Substitutions in a minibinder against an Archelosauria 3CxxC-type domain-containing protein

Target sequence: EMQTLTMDSWREMFYEKIDEVKPQDKWDLTMHQDLDYNVLEPGWVQSVQEHAFASFQCSRCHHSWSSAQVVVLFHMYLDPHRRKSRVKMRVFRQECYECSEGNLEKPHFQEESVRRILAHLVNSIREKCYGEFVDHSQLAEVTVSGWPHGPHRSDHCEACRLGI

Starting binder: QKIYTEKDVEKTKKELEKVMKEFQKEGGKNIEKYKKKFKKIFKKIAEIAKQSLELLLKLFGVLGKFVDLMELYGYKEVIDEMLSIVFGDYFQ

A model of the two together, with the target as the first chain:
């Protein structure tokens, strides 16, 4: 659970979200630990998120902590031929402060946190790659948990689907 | 000593969502009234976090919504104030 196995999950969630808004374009997402905020290739654009939520565990002393200020850096390229548009992602690590020789540890994200990061990424792609106006109120919209807001009963009821 | 459960976490999540919904319905106005309500809830979240990181993780979703809502209305100082109650020195 502390491995990079979650990258496939990030990709699948990203494909789901980007296909909703740009079904005619082919987008991919890959991890690039060497992304540099100060170096941007010609034709690429950049987006930074500074308030991601994640947890950490030191591989040496096993101290656990959490952070509301995890940084994620994205470089995005809209292919002019619309065949292979790309997102490169870097997730910044944090150092264990309990160890005298601190290890840089990878953040561990809950699924909801990944979905929030990717929703913001897709908004940034629309704004910076496609020049679209994006209404950010959609990400900030709040519903009280446990109260259905969309289609009623049949979307949330397995028995209804089965004709029970 | 109070022992928090997943039911307490869900109740706290719903409390925060309710206050955020009220704030949003008022168009992001009257921030000082809502800061008092948020602070009470965030102090409870801090109590939960002291007991269990696993329980805190279940609140990351609603905390993300809180940040996004405050950003929408330009209240970055409120974000810092409320998150510091729970995360303290973890901002570095």
């Amino acid at each position: 659970e502390m491995q990079t196995l979650t990258m496939d999950s990030w990709r699948e969630m990203f494909y789901e979200k980007i296909d909703e808004v740009k079904p005619q374009d082919k987008w991919d997402l890959t991890m690039h630990q060497d992304l540099d905020y100060n170096v941007l290739e010609p034709g690429w654009v950049q987006s930074v998120q500074e308030h991601a939520f994640a947890s950490f565990q030191c591989s040496r002393c096993h101290h656990s902590w959490s952070s509301a200020q995890v940084v994620v850096l994205f470089h995005m390229y809209l292919d002019p031929h619309r065949r292979k548009s790309r997102v490169k992602m870097r997730v910044f690590r944090q150092e264990c402060y309990e160890c005298s020789e601190g290890n840089l540890e990878k953040p561990h994200f809950q699924e909801e946190s990944v979905r929030r990061i990717l929703a913001h990424l897709v908004n940034s792609i629309r704004e910076k790659c496609y020049g679209e106006f994006v209404d950010h109120s959609q990400l900030a919209e709040v519903t009280v948990s446990g109260w259905p807001h969309g289609p009623h009963r049949s979307d949330h009821c397995e028995a209804c689907r089965l004709g029970i | 000593q109070k022992i928090y459960t997943e039911k307490d976490v869900e109740k706290t999540k719903k409390e925060l969502e309710k206050v955020m919904k009220e704030f949003q319905k008022e168009g992001g106005k009257n921030i000082e009234k809502y800061k008092k309500k948020f602070k009470k809830i965030f102090k409870k979240i801090a109590e939960i976090a002291k007991q269990s990181l696993e329980l805190l993780l279940k609140l990351f979703g609603v905390l993300g919504k809180f940040v996004d809502l405050m950003e929408l209305y330009g209240y970055k100082e409120v974000i810092d104030e409320m998150l510091s109650i729970v995360f303290g020195d973890y901002f570095q």

All structures and changes in binding described here are computed predictions, not measurements.

(1) We examine p.Leu83Tyr. The prediction is that it greatly reduces binding. Leu83, in binder helix 4, packs against target Phe53, whereas the tyrosine variant cannot be placed reliably on the target. A larger ring with a polar tip may fit this hydrophobic contact poorly.

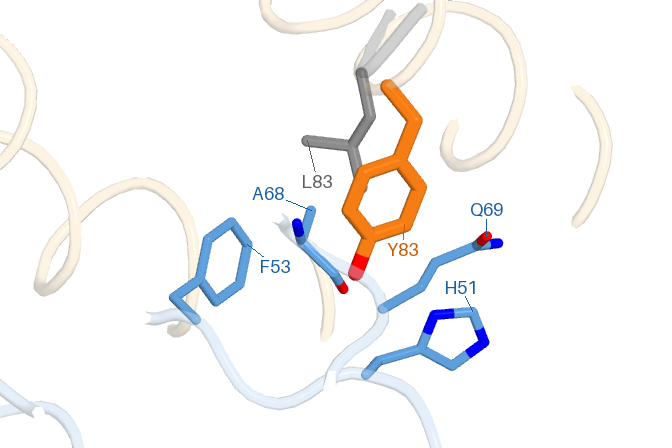
p.Leu83Tyr is overlaid on the earlier pose near target His51, Phe53, Ala68 and Gln69, with the old side chain gray, the new one orange and target residues blue. These views use one predicted model apiece and draw its polar contacts as dashes; the text goes by what most predictions agree on, which may be fewer bonds.

(2) Our model suggests that p.Glu17Arg severely hinders recognition of the target. Glu17, in helix 1, lies against target Val142 and Val144 and hydrogen-bonds to Ser145. Arginine yields no dependable binding mode, perhaps because this site cannot accommodate a long, positive side chain.

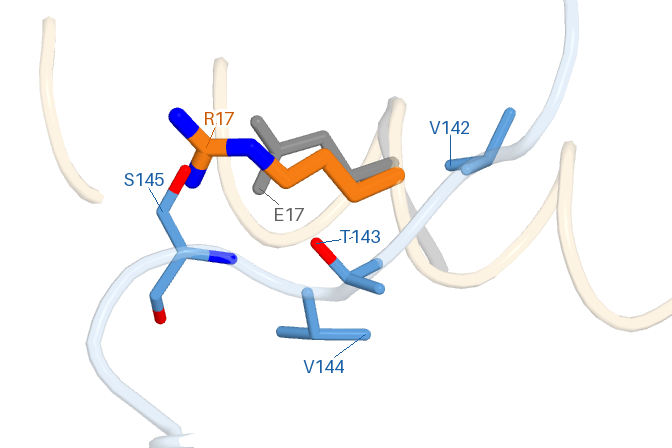
p.Glu17Arg is overlaid on the earlier pose beside target Val142 to Ser145.

(3) Carrying p.Asp68Phe and p.Leu69Ile in helix 3, the binder is predicted to interact far more weakly than the incumbent, still the starting design. Asp68 forms a salt bridge with target Arg116 and a hydrogen bond with His120, while Leu69 rests on target Ala140. The variant's placement is uncertain. Phenylalanine can make neither polar interaction, a plausible cause, although the substitutions are not separated.

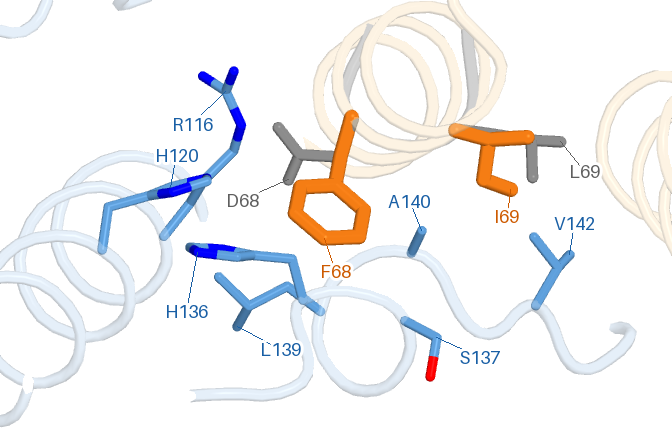
p.Asp68Phe and p.Leu69Ile are overlaid on the earlier pose near target Arg116, His120 and Ala140.

(4) For p.Glu17Gln with p.Tyr90Gln, the prediction is enhanced binding. Gln17 keeps only the packing on target Val142. In the binder's terminal loop, Gln90 gives up tyrosine's packing on target Trp65 and Tyr97 and merely grazes Ser66 and Gln69. Binder Lys65 gains a hydrogen bond to the target Leu139 backbone, but the contacts do not readily explain the improvement. This variant becomes the incumbent.

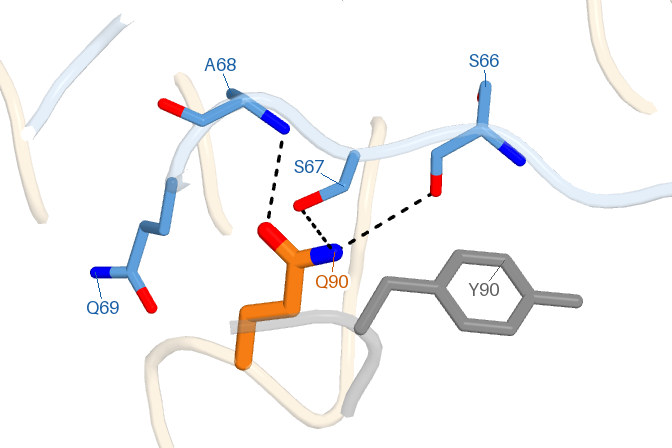
p.Tyr90Gln is shown near target Ser66 to Gln69, with the earlier binder overlaid on the variant's pose.

(5) Our model suggests that p.Glu71Arg with p.Gln90Leu hinders recognition. Glu71, in helix 3, only brushes target His51; arginine hydrogen-bonds to it but brings positive charge close to target Arg116. Leu90 makes no lasting contact. Repulsion may outweigh both the new bond and added packing of binder Leu72 on target Ala140.

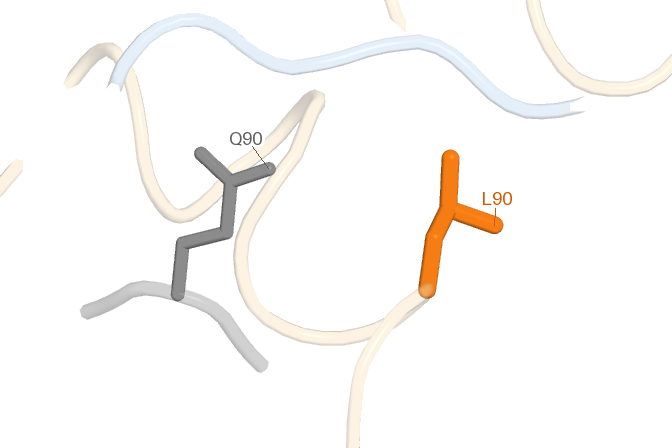
p.Gln90Leu is shown with the earlier binder overlaid on the variant's pose and no target residue close enough to draw.

(6) With p.Leu72Glu and p.Phe87Ile, the modelled interaction is far weaker than the incumbent's. Leu72, in helix 3, packs on target His136 and Ser137, and glutamate retains only Ser137. Phe87, in helix 4, covers target Phe53, Ser66, Ser67 and Ala68; isoleucine holds none of these, and the binder shifts. The smaller, branched side chain probably cannot replace the ring's broad face.

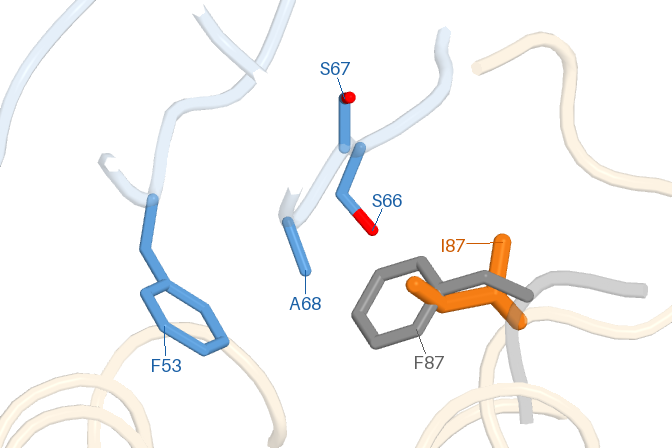
p.Phe87Ile is shown beside target Phe53 and Ser66 to Ala68.

(7) We next pair p.Lys65Ser with p.Phe87His, and the prediction is greatly reduced binding. In helix 3, Ser65 trades lysine's bond to target Leu139 for a hydrogen bond and packing with Thr143. His87 loses phenylalanine's contacts. The binder moves, forming new bonds to target Glu112 and Ser66 while its Met20 leaves target Val142. A smaller, polar ring appears insufficient at position 87, though Ser65 may contribute.

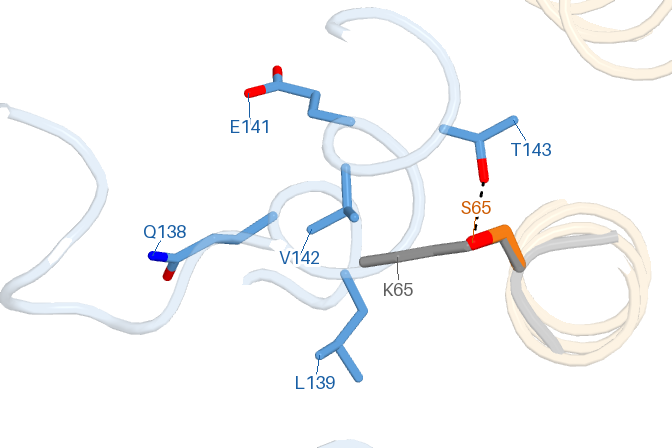
p.Lys65Ser is shown near target Leu139 and Thr143.

(8) The model suggests that p.Leu63Val with p.Phe87Met strongly hinders recognition. Leu63, in helix 3, and Phe87 both pack on target Phe53, and the variant has no reliable placement. Shortening one side chain and removing the other's ring plausibly undermines the same hydrophobic cluster.

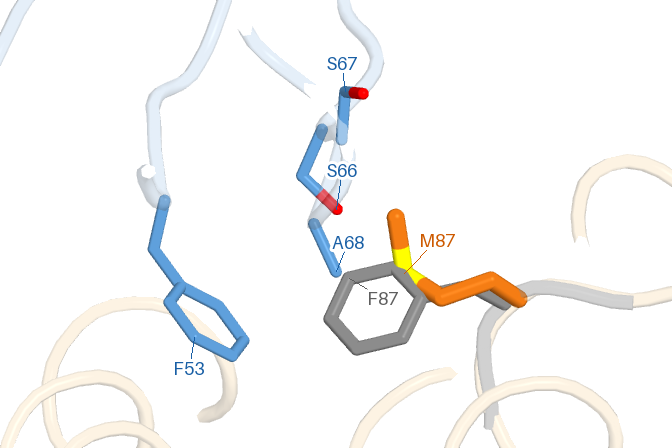
p.Phe87Met is overlaid on the earlier pose beside target Phe53 and Ser66 to Ala68.

(9) Carrying p.Lys13Arg and p.Leu72Ala, the binder has a predicted interaction that roughly matches the incumbent's. Lys13, in helix 1, scarcely reaches target Glu112, and arginine finds no stable partner. Ala72 gives up target His136 and Ser137 and just touches Ala140. Although the binder shifts, leucine's packing here seems dispensable. The incumbent is kept.

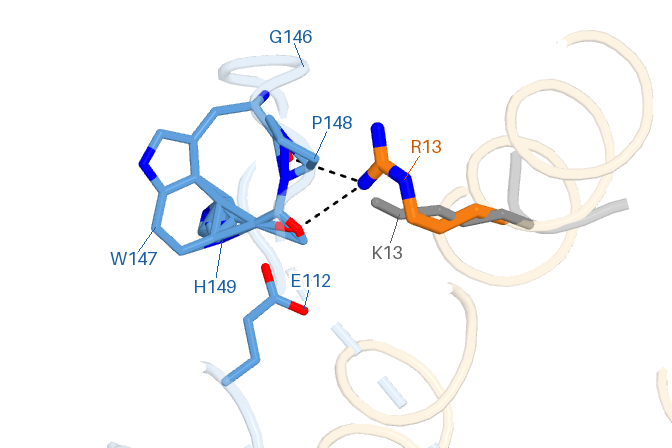
p.Lys13Arg is shown near target Glu112 and Gly146 to His149.

(10) For p.Leu63Ile with p.Asp68Tyr, the prediction is greatly reduced binding. The incumbent uses these positions to pack on target Phe53 and to engage Arg116 and His120; the variant cannot be positioned with confidence. As in variant 3, a ring replaces the carboxylate, but isoleucine's different branching may also matter.

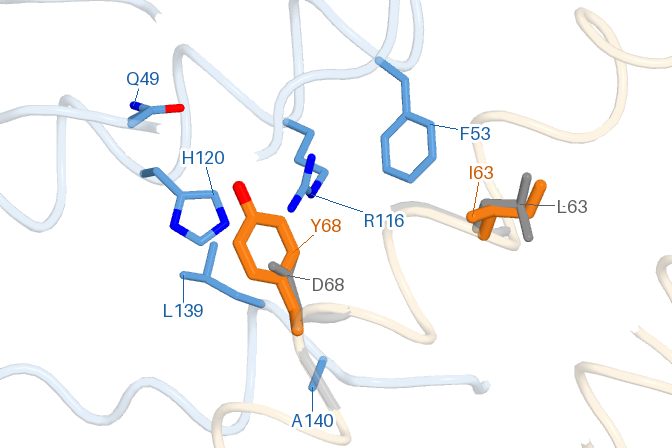
p.Asp68Tyr and p.Leu63Ile are overlaid on the earlier pose near target Phe53, Arg116 and His120.

(11) Our model suggests that p.Phe60Tyr with p.Leu72Val hinders recognition. Tyr60, in helix 3, preserves phenylalanine's packing on target Phe53 and Ala54 and adds hydrogen bonds to Ser66 and the Ala54 backbone. Val72 keeps target Ser137 but loses His136. Further bonds form to the target backbone at Glu141 and Val142, so the contacts leave the decline unexplained. Burying a hydroxyl may cost more than its bonds return.

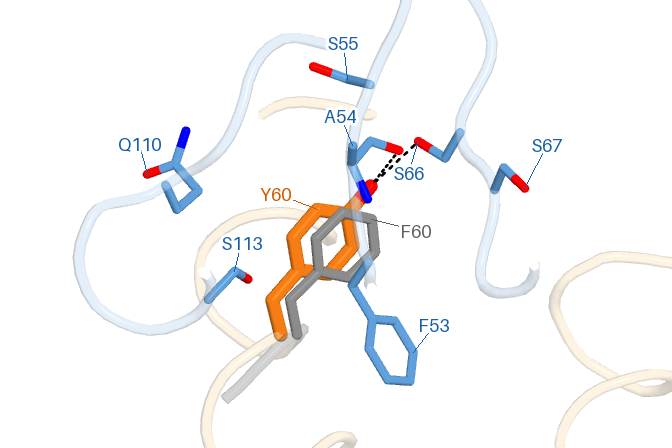
p.Phe60Tyr is shown near target Phe53, Ala54 and Ser66.

(12) With p.Ile79Met, the predicted interaction is stronger than the incumbent's. Ile79, in helix 4, has no persistent target contact, whereas methionine packs on target His51. The longer, flexible side chain apparently bridges a gap that isoleucine cannot. This variant becomes the incumbent.

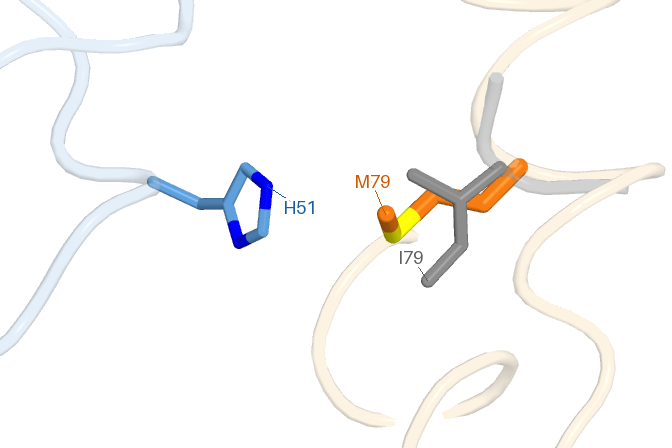
p.Ile79Met is shown beside target His51.

(13) We examine p.Leu53Pro with p.Leu57Glu, both in helix 3. The prediction is enhanced binding. Pro53 abandons leucine's contact with target Ser64. Glu57 keeps leucine's packing on target Gln110 and adds hydrogen bonds to Gln110 and Ser55, while binder Gln92 gains one to target Tyr97. A polar side chain seems suited to these polar neighbors, although proline's share is unknown. Both substitutions are carried forward.

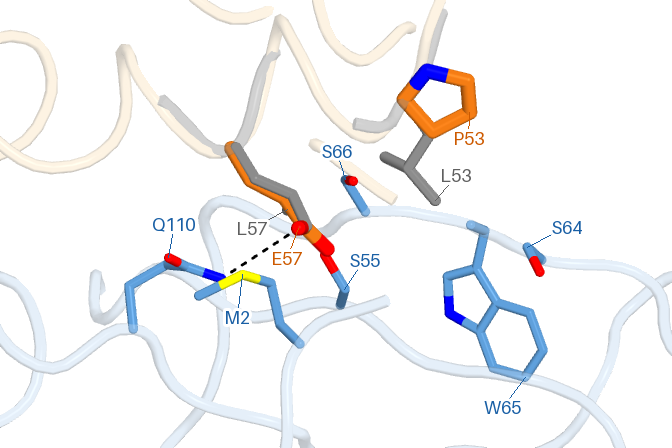
p.Leu57Glu and p.Leu53Pro are shown near target Ser55, Ser64 and Gln110.

(14) The model suggests that p.Phe60Met severely hinders recognition. Phe60 packs on target Phe53, Ala54 and Ser66; methionine keeps only Phe53 and picks up Trp147. The binder shifts, its Gln90 bonding to target Gln69 while Leu83 leaves target Ala68 and Gln92 leaves target Tyr97. The rigid ring probably helps seat the wider interface.

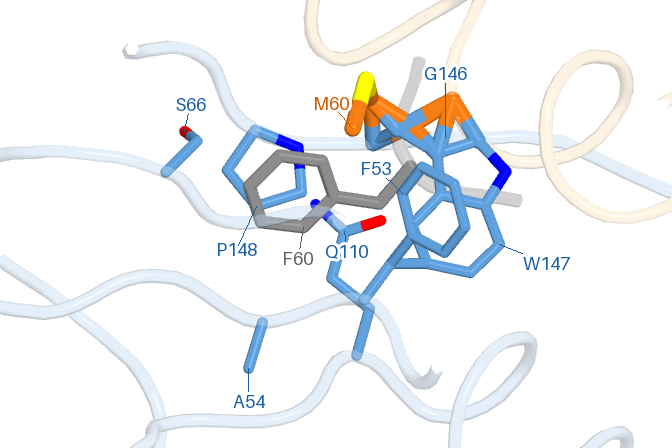
p.Phe60Met is shown near target Phe53, Ala54, Ser66 and Trp147.

(15) Carrying p.Lys65Pro and p.Asp68Thr, the binder is expected to interact far more weakly than the incumbent. Lys65 bonds to target Leu139, and Asp68 to Arg116 and His120, but no trustworthy arrangement emerges for the variant. Threonine cannot form the salt bridge, and proline may distort helix 3; either could be responsible.

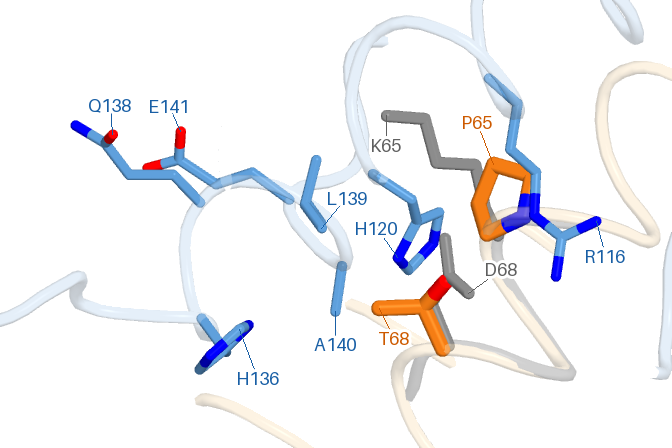
p.Asp68Thr and p.Lys65Pro are overlaid on the earlier pose near target Arg116, His120 and Leu139.

(16) For p.Glu57Gln with p.Glu71Leu, the prediction is essentially unchanged binding. Gln57 still hydrogen-bonds to target Gln110 but only packs on Ser55. Leu71, like glutamate, skims target His51. Binder Met79 loses its packing on that histidine, and Gln92 its bond to target Tyr97, without evident cost. Neither negative charge appears essential, and the incumbent stands.

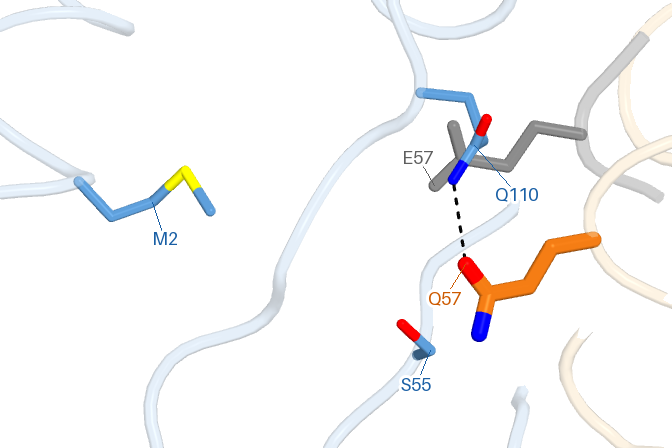
p.Glu57Gln is shown near target Met2, Ser55 and Gln110.

(17) Our model suggests that p.Lys13Ser with p.Leu69Glu has little effect on recognition. Ser13 drops lysine's marginal contact with target Glu112, and Glu69 only grazes target Ala140, on which leucine packs. The bond from binder Gln92 to target Tyr97 also disappears. These contacts seem peripheral, and the substitutions are not retained.

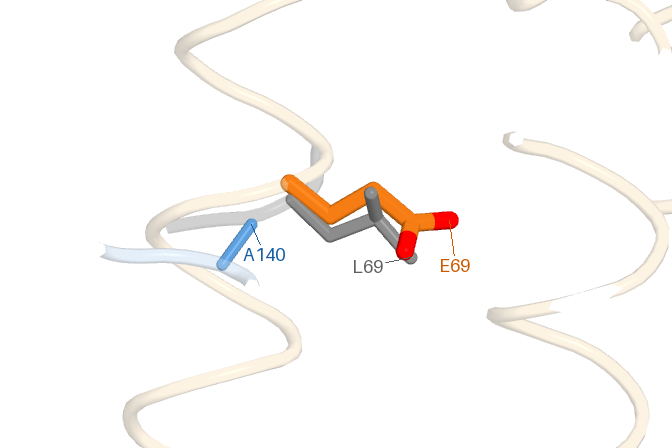
p.Leu69Glu is shown beside target Ala140.

The best design is variant 13, which carries p.Glu17Gln, p.Leu53Pro, p.Leu57Glu, p.Ile79Met and p.Tyr90Gln. Its interface is modelled with confidence, and it is predicted to bind far better than the starting design.

Final binder: QKIYTEKDVEKTKKELQKVMKEFQKEGGKNIEKYKKKFKKIFKKIAEIAKQSPELLEKLFGVLGKFVDLMELYGYKEVMDEMLSIVFGDQFQ

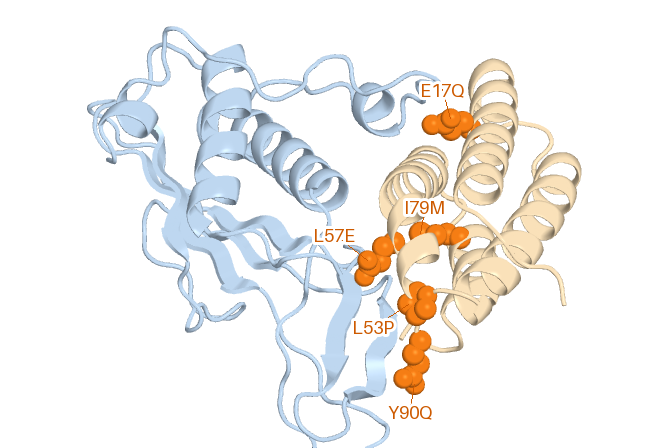
The final complex is shown with the target pale blue, the binder pale orange and side chains that differ from the start as orange spheres.

The predictions favor a hydrophobic cluster around target Phe53, built from binder Phe60, Leu63, Val67, Leu83 and Phe87. Single substitutions support phenylalanine over methionine at 60 and leucine over tyrosine at 83. They also favor keeping Asp68 opposite target Arg116 and His120. Every replacement of Leu63, Asp68 or Phe87 fares much worse, although each comes with a second substitution.

Around this core, the predictions favor methionine at binder position 79, reaching target His51, and a hydrogen-bonding glutamate or glutamine at 57, facing target Ser55 and Gln110. Gln17, Pro53 and Gln90 belong to improved pairs without individual credit. Positions 13, 69 and 72 tolerate some change. The predictions argue against arginine at 17 and, less conclusively, against positive charge at 71 near target Arg116, proline at 65, and hydrogen bonds gained by making the Phe53-facing cluster more polar.